# An antibody Fv against 7-alpha-hydroxysteroid dehydrogenase

The starting design was an antibody Fv set against a helix and the following loop of 7-alpha-hydroxysteroid dehydrogenase from Gammaproteobacteria. All structures and binding effects described here were predicted by computation, and none was measured.

Target: MITQSLLSLTDKTALVTGGAAGIGKASALILAQAGANVMIADLNLEAAEHTAEEIKKLTGRNIEYVACNILQDDQLVNAVNKTIETFGQIHILVNNAGGGRWP

Starting design: VH: EVQLLESGGGLVQPGGSLRLSCAASGFTVNDYFMAWVRQAPGKGLEWVSRILRYTDDTHYADSVKGRFTISRDNSKNTLYLQMNSLRAEDTAVYYCAGSSLYWDPDDGSLSLKGFEHWGQGTLVTVSS VL: DIQMTQSPSSLSASVGDRVTITCRASQSIGSNLAWYQQKPGKAPKLLIYKASTLETGVPSRFSGSGSGTEFSLTISGLQPDDFATYYCQQYYGGTYTFGQGTKVEIK

In silico complex, binder last:
């Protein structure tokens, strides 16, 4: 496994938009299993909370959540702000909820 | 040229109120993590509060929670600190400060830069 | 809450000396640490952020190191302009706690 260090995300931080369900949830789980801290940003805050708790139980990693409608720039910026403040920095963006732009 | 200019400090009795202002030029306060930091005479620096970029998401030190309110008026490019129920322990020079984000090319991360902009401070004295 | 403990609280040094100030966090903060210089009657000035990155315009005799819970600020070849008080500050987890400060005085 010549890329094993690239498969470990220990102490990396990911922000996953649309992370409460579907492909976003699967992405959040895989990132957490690889060792990452994960912020789940989703329009549905209750679902994001439930998914964060589930993934935290499965992986033991730091998983948090924030409400975010990615079609509104101020909420996307706030998701970025909360991720950086909560975990110190962002290394990975998984833009699962559609056409948002990373600042 | 970036400048932060605090005003509104003065002498006030315990239980009183003051509103501090921090007028910014050379940058937009809404684009920055803005904060108030205070320093009692002869003492170290103490973070008081911050407001996040583009939102009204606020956070406060336990020593001031419930008594102080940070806010921002984007049309005036000005940060505020409303201080109520003042106590002798609140006597300090109050600074406003701002932190941008920076992208680290070495590891590809986005993080805070620390408080790179500071005002000159305004003195608040709380005594009978 | 994250406590930041600086050591020493003060030191005396001569021009040309190498000085080291340490800062310890009560829990891991990664590299989310800044160093500030403050002279009497003046606002603090940012020296270093992300533990080791030098702010624009800061002389290269200043350097920072560390991660997790242990951090150092080193001044190599101390100059007259460097006699000041130095603060570390964490910016992790939604709070912005400062160390108590280290006063660097002329011997």
């Amino acid at each position: 496994m010549i890329t094993q260090s690239l498969l470990s995300l220990t102490d990396k931080t990911a922000l996953v938009t649309g992370g409460a369900a579907g492909i976003g949830k699967a992405s959040a789980l895989i990132l957490a299993q690889a060792g990452a801290n994960v912020m789940i940003a989703d329009l549905n805050l209750e679902a994001a909370e439930h998914t964060a708790e589930e993934i935290k139980k499965l992986t033991g990693r730091n998983i948090e959540y924030v409400a975010c409608n990615i079609l509104q720039d101020d909420q996307l910026v706030n998701a970025v702000n909360k991720t950086i403040e909560t975990f110190g920095q962002i290394h990975i963006l998984v833009n699962n909820a559609g056409g948002g732009r990373w600042p | 040229e970036v400048q932060l200019l605090e005003s509104g400090g003065g002498l006030v009795q315990p239980g009183g109120s003051l509103r501090l202002s921090c007028a910014a030029s050379g940058f937009t306060v809404n684009d920055y993590f803005m904060a108030w930091v205070r320093q009692a005479p002869g003492k170290g620096l103490e973070w008081v509060s911050r407001i996040l970029r583009y939102t009204d998401d606020t956070h406060y030190a336990d020593s001031v929670k419930g008594r102080f309110t940070i806010s921002r008026d984007n049309s005036k490019n000005t940060l505020y600190l409303q201080m109520n129920s003042l106590r002798a322990e609140d006597t300090a020079v109050y600074y406003c400060a701002g932190s941008s984000l920076y992208w680290d090319p070495d590891d590809g991360s986005l993080s805070l830069k620390g408080f790179e902009h500071w005002g000159q401070g305004t003195l608040v004295t709380v005594s009978s | 809450d994250i406590q930041m403990t600086q050591s020493p609280s003060s030191l005396s040094a001569s021009v040309g000396d190498r000085v080291t100030i340490t800062c310890r966090a009560s829990q891991s903060i990664g590299s989310n640490l800044a160093w500030y210089q403050q002279k009497p009657g003046k606002a603090p000035k940012l020296l270093i952020y992300k533990a080791s990155t030098l702010e624009t315009g800061v002389p290269s005799r200043f350097s920072g190191s560390g991660s997790g819970t242990e951090f150092s600020l080193t001044i190599s070849g101390l100059q007259p302009d460097d006699f000041a008080t130095y603060y570390c500050q964490q910016y992790y987890g939604g709070t912005y706690t400062f160390g108590q400060g280290t006063k660097v005085e002329i011997k």

Numbering runs sequentially along each chain. Binder residues carry HC (heavy chain) or LC (light chain), and unprefixed residues belong to the target.

CDR-H2 lay along the helix, where HC Asp57 formed a salt bridge with Lys82 and HC Arg50 with Glu85. In CDR-H3, HC Leu101 and HC Leu110 rested on Ile84, while CDR-L3 met Glu85, Phe87 and Gly88.

## The loop from Gly88 to His91

The first mutant combined HC L110I with LC K50Q. HC Leu110 had covered Ile84 and shared a backbone hydrogen bond with Ile90, while LC Lys50 only grazed Gln89. Predicted affinity was essentially unchanged, and the baseline stayed. The isoleucine lost Ile84 but kept the backbone bond, suggesting that the main chain mattered more here.

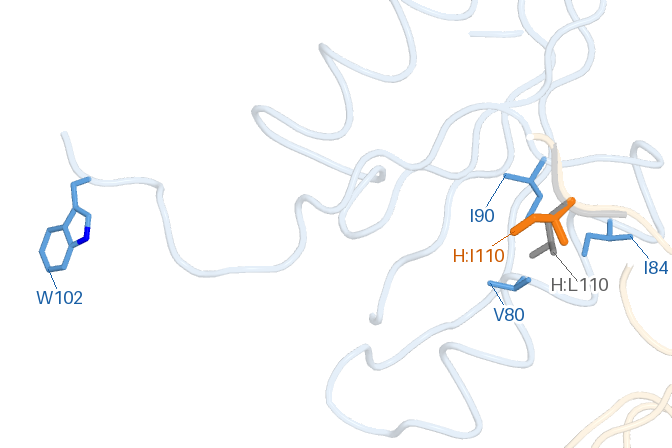
HC L110I near target Ile84 and Ile90, with the old side chain gray, the new one orange and target residues blue. These views use one predicted model apiece and draw its polar contacts as dashes; the text follows the consensus of the predictions, so the two can differ.

HC E116D and LC Y92F followed. HC Glu116 had no lasting target contact, and LC Tyr92 lay against Phe87 and Gly88. The calculation favored this mutant, which became the baseline. LC Phe92 retained Phe87, and HC Asp116 stayed clear of the target. A purely hydrophobic ring may suit that aromatic neighbor, although the contacts did not explain the gain.

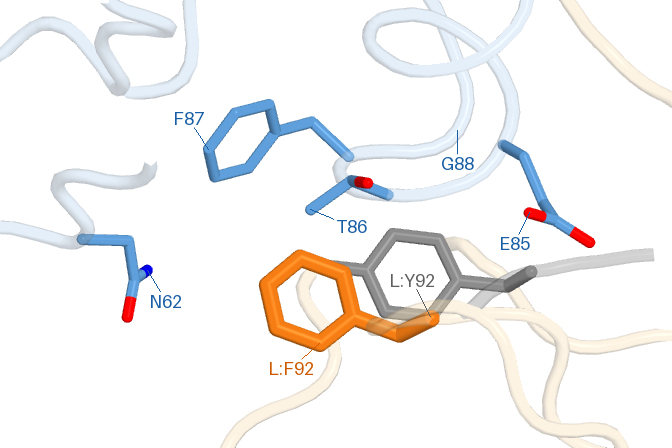
LC Y92F beside target Phe87 and Gly88.

HC S109L and LC F92L replaced a serine resting on Gln89 and His91 and the ring on Phe87. The mutant was predicted to bind more weakly and was dropped. HC Leu109 shifted toward Ile90 and Ile92, and LC Leu92 still reached Phe87, but LC Asn32 lost its backbone-directed hydrogen bond to Phe87. Added bulk or lost aromaticity may have disturbed the fit.

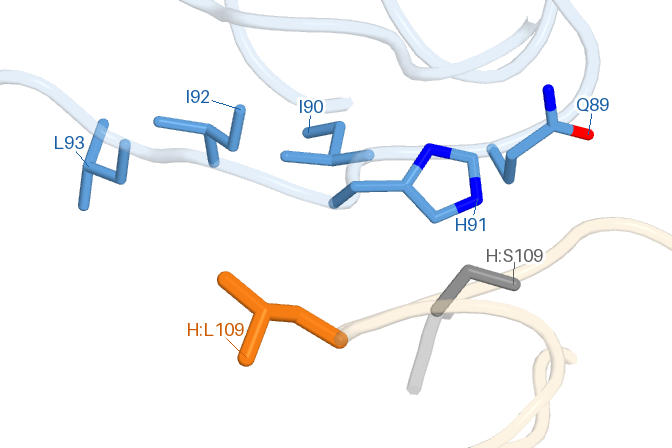
HC S109L along target Gln89 to Leu93.

## The helix face and adjoining loop

HC L52V shortened a leucine lying on Lys82 and Glu85, and HC L110N altered the contact with Ile84 and Ile90. The pair was computed to be neutral and was not kept. The valine touched Asn81 and Glu85, while the asparagine preserved only the backbone bond to Ile90, again implying a tolerant side-chain position.

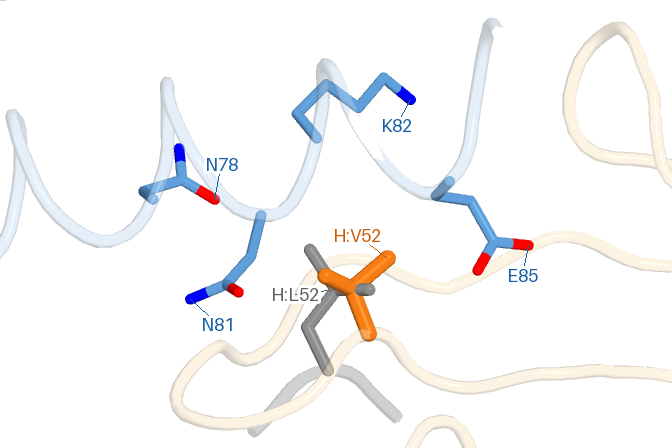
HC L52V facing target Asn81, Lys82 and Glu85.

In the next mutant, HC F33M removed a ring from Asn81, and HC G108A changed a glycine skimming Ile90 and His91. Predicted affinity hardly moved, so the baseline stood. Both new residues made only glancing contact, suggesting that the ring on Asn81 was not essential.

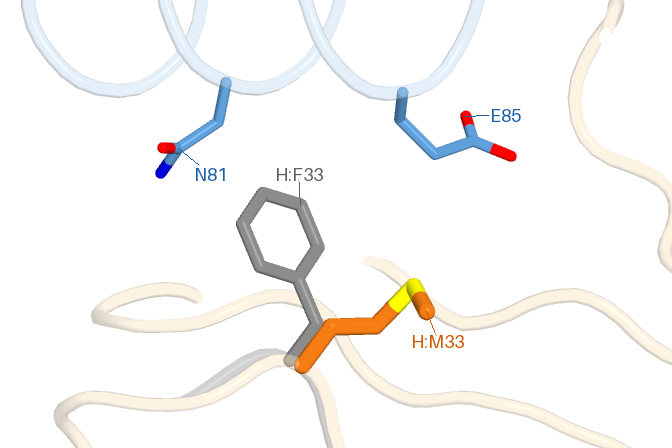
HC F33M near target Asn81 and Glu85.

HC F33S and HC S109D changed the residues on Asn81 and on Gln89 and His91, respectively. This combination was computed to be unfavorable and was discarded. HC Ser33 hydrogen-bonded to Glu85 and HC Asp109 to His91, but HC Asp107 lost its own bond to His91. The neighboring aspartates may have competed, and serine offered little hydrophobic cover.

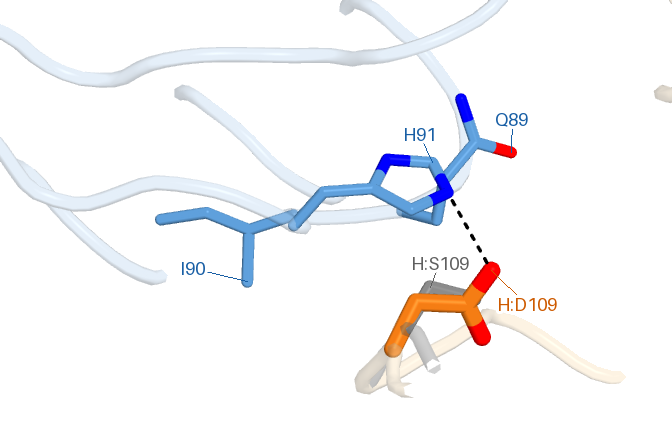
HC S109D beside target Gln89 and His91.

HC S109W, at the same Gln89 and His91 site, came with LC F92S, opposite Phe87. Predicted affinity was lower, and neither replacement was kept. The tryptophan lay on Ile90 and His91, while the serine no longer reached Phe87. The missing ring or the bulky indole could have been responsible.

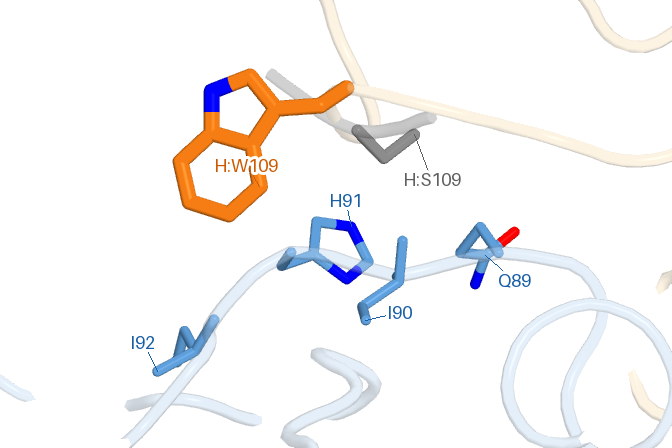
HC S109W near target Ile90 and His91.

HC F33N and LC F92G exchanged the rings on Asn81 and Phe87 together. The calculation disfavored the mutant, leaving the baseline in place. Both new residues barely met the target, and LC Gly93 lost its backbone bond to Thr86. Reduced hydrophobic coverage was a likely cause.

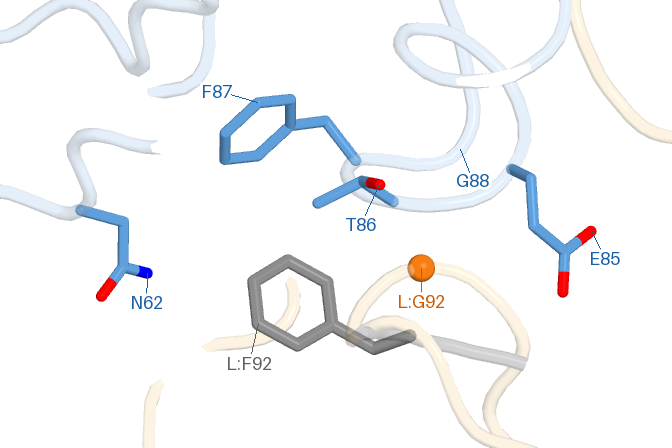
LC F92G opposite target Thr86, Phe87 and Gly88.

HC D107N neutralized an aspartate bonded to His91, while HC S111G trimmed a serine loosely adjoining Ile84, Gly88 and Gln89. No clear change in affinity was predicted, and the pair was set aside. The His91 bond disappeared, perhaps offset by a new one from HC Ser109 to Gln89.

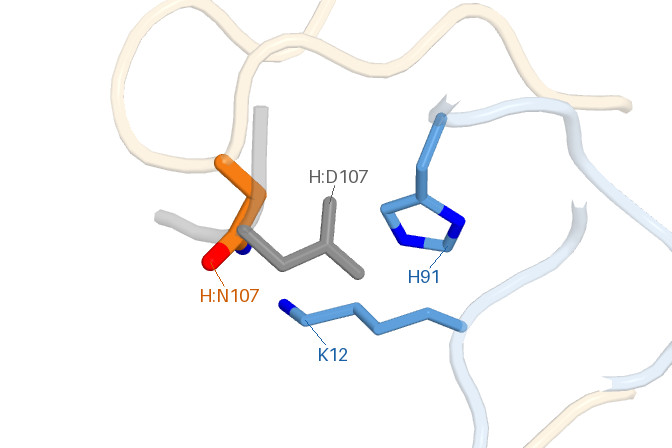
HC D107N near target Lys12 and His91.

HC R53Q was paired with LC G93S. The arginine had lain against Asn81 with a backbone hydrogen bond, and the glycine had bonded to the Thr86 backbone. The mutant was predicted to bind more weakly and was not retained. Both bonds survived and the glutamine added another to Asn81, though HC Leu52 left Glu85. The contacts offered no clear explanation.

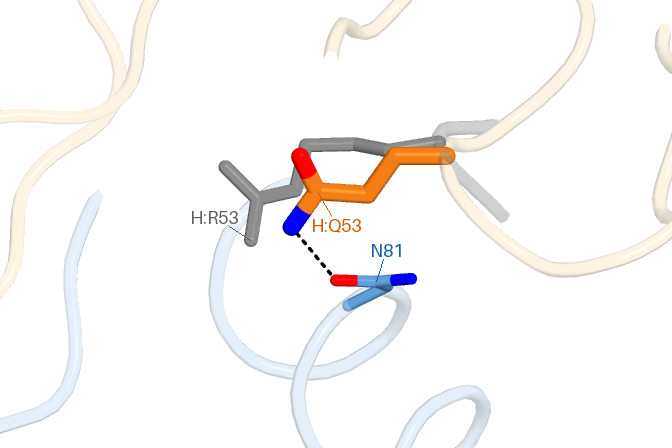
HC R53Q beside target Asn81.

## The light-chain edge near Asn62

LC G30Y and LC G93L enlarged two glycines, the first without steady target contact and the second bonded to the Thr86 backbone. Predicted affinity was higher, and this became the baseline. LC Tyr30 settled against Asp11 and hydrogen-bonded to Arg61 and Asn62, while LC Leu93 kept the backbone bond. The wider footprint probably helped, although neither replacement was tested alone.

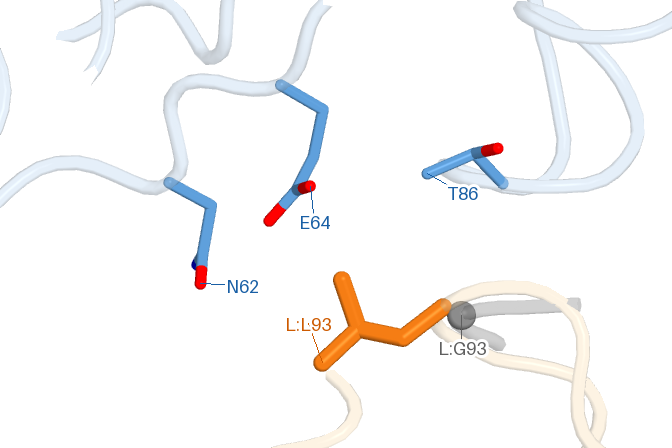
LC G93L near target Asn62, Glu64 and Thr86.

HC L52D and LC F92Y came next. The leucine had spanned Asn81, Lys82 and Glu85, and the phenylalanine Asn62 and Phe87. The pair was disfavored by the calculation and dropped. HC Asp52 formed a salt bridge with Lys82 but sat close to Glu85, while LC Tyr92 bonded to Asn37 and Asn62. Repulsion from Glu85 or the cost of burying polar groups may have outweighed these additions.

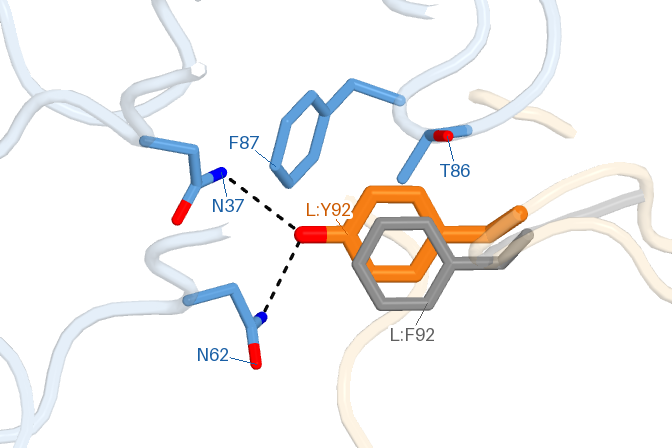
LC F92Y among target Asn37, Asn62 and Phe87.

## Around Lys82 and Glu85

HC S109A removed a hydroxyl beside Gln89 and His91, and LC Y96K replaced a tyrosine that touched and hydrogen-bonded to Glu85. This mutant was predicted to bind more tightly and became the baseline. The alanine kept the serine's contacts, LC Lys96 formed a salt bridge with Glu85, and LC Lys50 gained bonds to Gly88 and Gln89. Better charge pairing plausibly contributed, though the alanine may have shared the credit.

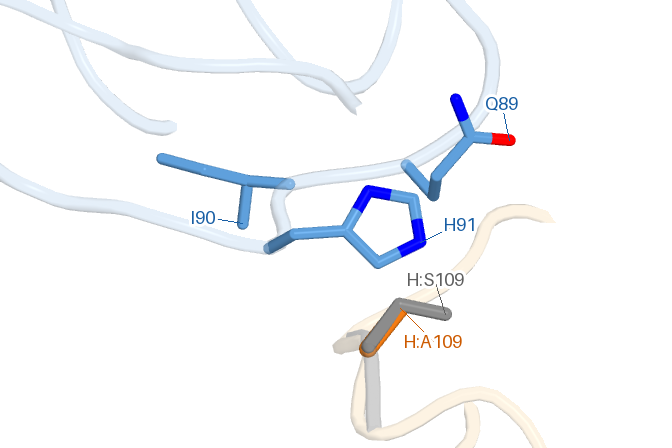
HC S109A against target Gln89 and His91.

HC D57E lengthened the aspartate engaging Asn78 and Lys82. Its partner, LC L93R, replaced a leucine that lay on Asn62 and Phe87 and bonded to the Thr86 backbone. Predicted affinity was far lower, and the baseline stood. The glutamate kept both partners, whereas the arginine traded all the leucine's contacts for a salt bridge with Glu64. LC Lys50 also lost its new bonds, so a disrupted light-chain fit seemed the likelier cause.

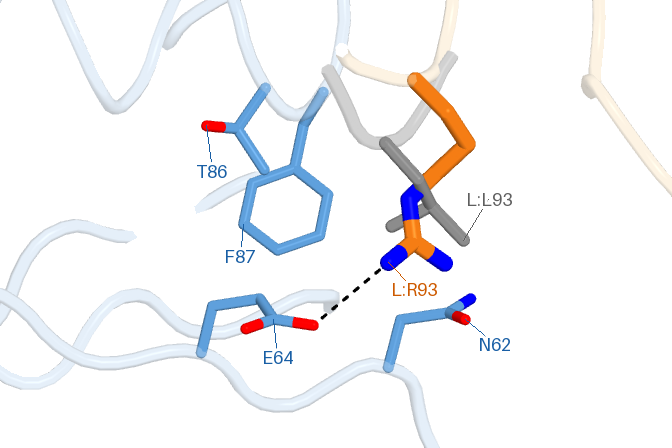
LC L93R near target Asn62, Glu64, Thr86 and Phe87.

HC L52A and HC D57T changed the leucine spanning Asn81, Lys82 and Glu85 and the aspartate holding Asn78 and Lys82. The combination was computed to be unfavorable and was discarded. Both new side chains only brushed the helix, and losing the packing and salt bridge together probably accounted for the decline.

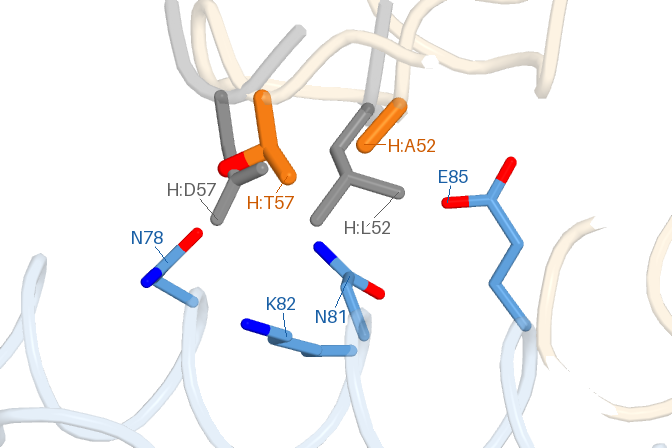
HC L52A and HC D57T facing target Asn78, Asn81, Lys82 and Glu85.

HC R53L replaced the arginine bonded to Asn81, alongside LC Y91D at a tyrosine grazing Glu85 and Thr86. Predicted affinity stayed about level, and the baseline was retained. The leucine still lay on Asn81 and bonded through its backbone, suggesting that the charge was dispensable. LC Asp91 approached the like-charged Glu85 without an evident net penalty.

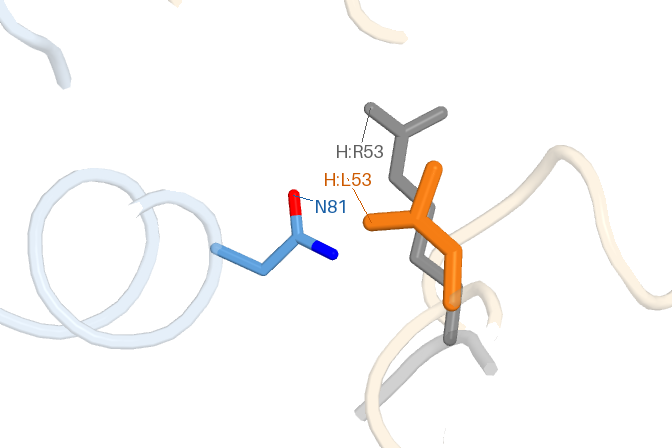
HC R53L beside target Asn81.

## The final interface

The best design carried HC S109A and E116D with LC G30Y, Y92F, G93L and Y96K. It was predicted to bind far more tightly than the start, with a confidently modelled interface.

Final design: VH: EVQLLESGGGLVQPGGSLRLSCAASGFTVNDYFMAWVRQAPGKGLEWVSRILRYTDDTHYADSVKGRFTISRDNSKNTLYLQMNSLRAEDTAVYYCAGSSLYWDPDDGALSLKGFDHWGQGTLVTVSS VL: DIQMTQSPSSLSASVGDRVTITCRASQSIYSNLAWYQQKPGKAPKLLIYKASTLETGVPSRFSGSGSGTEFSLTISGLQPDDFATYYCQQYFLGTKTFGQGTKVEIK

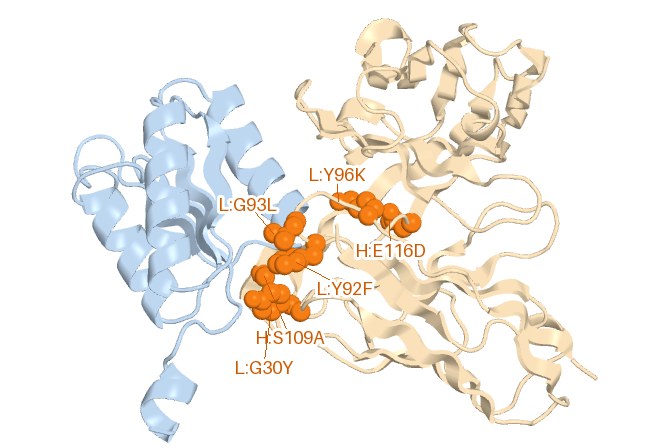
The whole final complex, with the target pale blue, the binder pale orange and side chains differing from the start as orange spheres.

Because replacements came in pairs, individual preferences remained inferences. On the helix, the predictions favored positive charges around Glu85 (HC Arg50 and LC Lys96), an aspartate at HC 57 for Asn78 and Lys82, and leucine or valine at HC 52. HC 33 accepted a large hydrophobic residue, either phenylalanine or methionine.

Beyond the helix, they favored phenylalanine at LC 92 and leucine at LC 93 over Phe87 and Asn62, tyrosine at LC 30 reaching Asp11, Arg61 and Asn62, and a small uncharged residue at HC 109. HC 110 tolerated different side chains, all preserving the backbone bond to Ile90.

The calculations argued against bulk or negative charge at HC 109, small polar residues at HC 33, aspartate or alanine at HC 52, giving up LC Phe92, and especially LC Arg93 combined with HC Glu57. Extra hydrogen bonds or salt bridges did not reliably raise predicted affinity when existing packing was lost.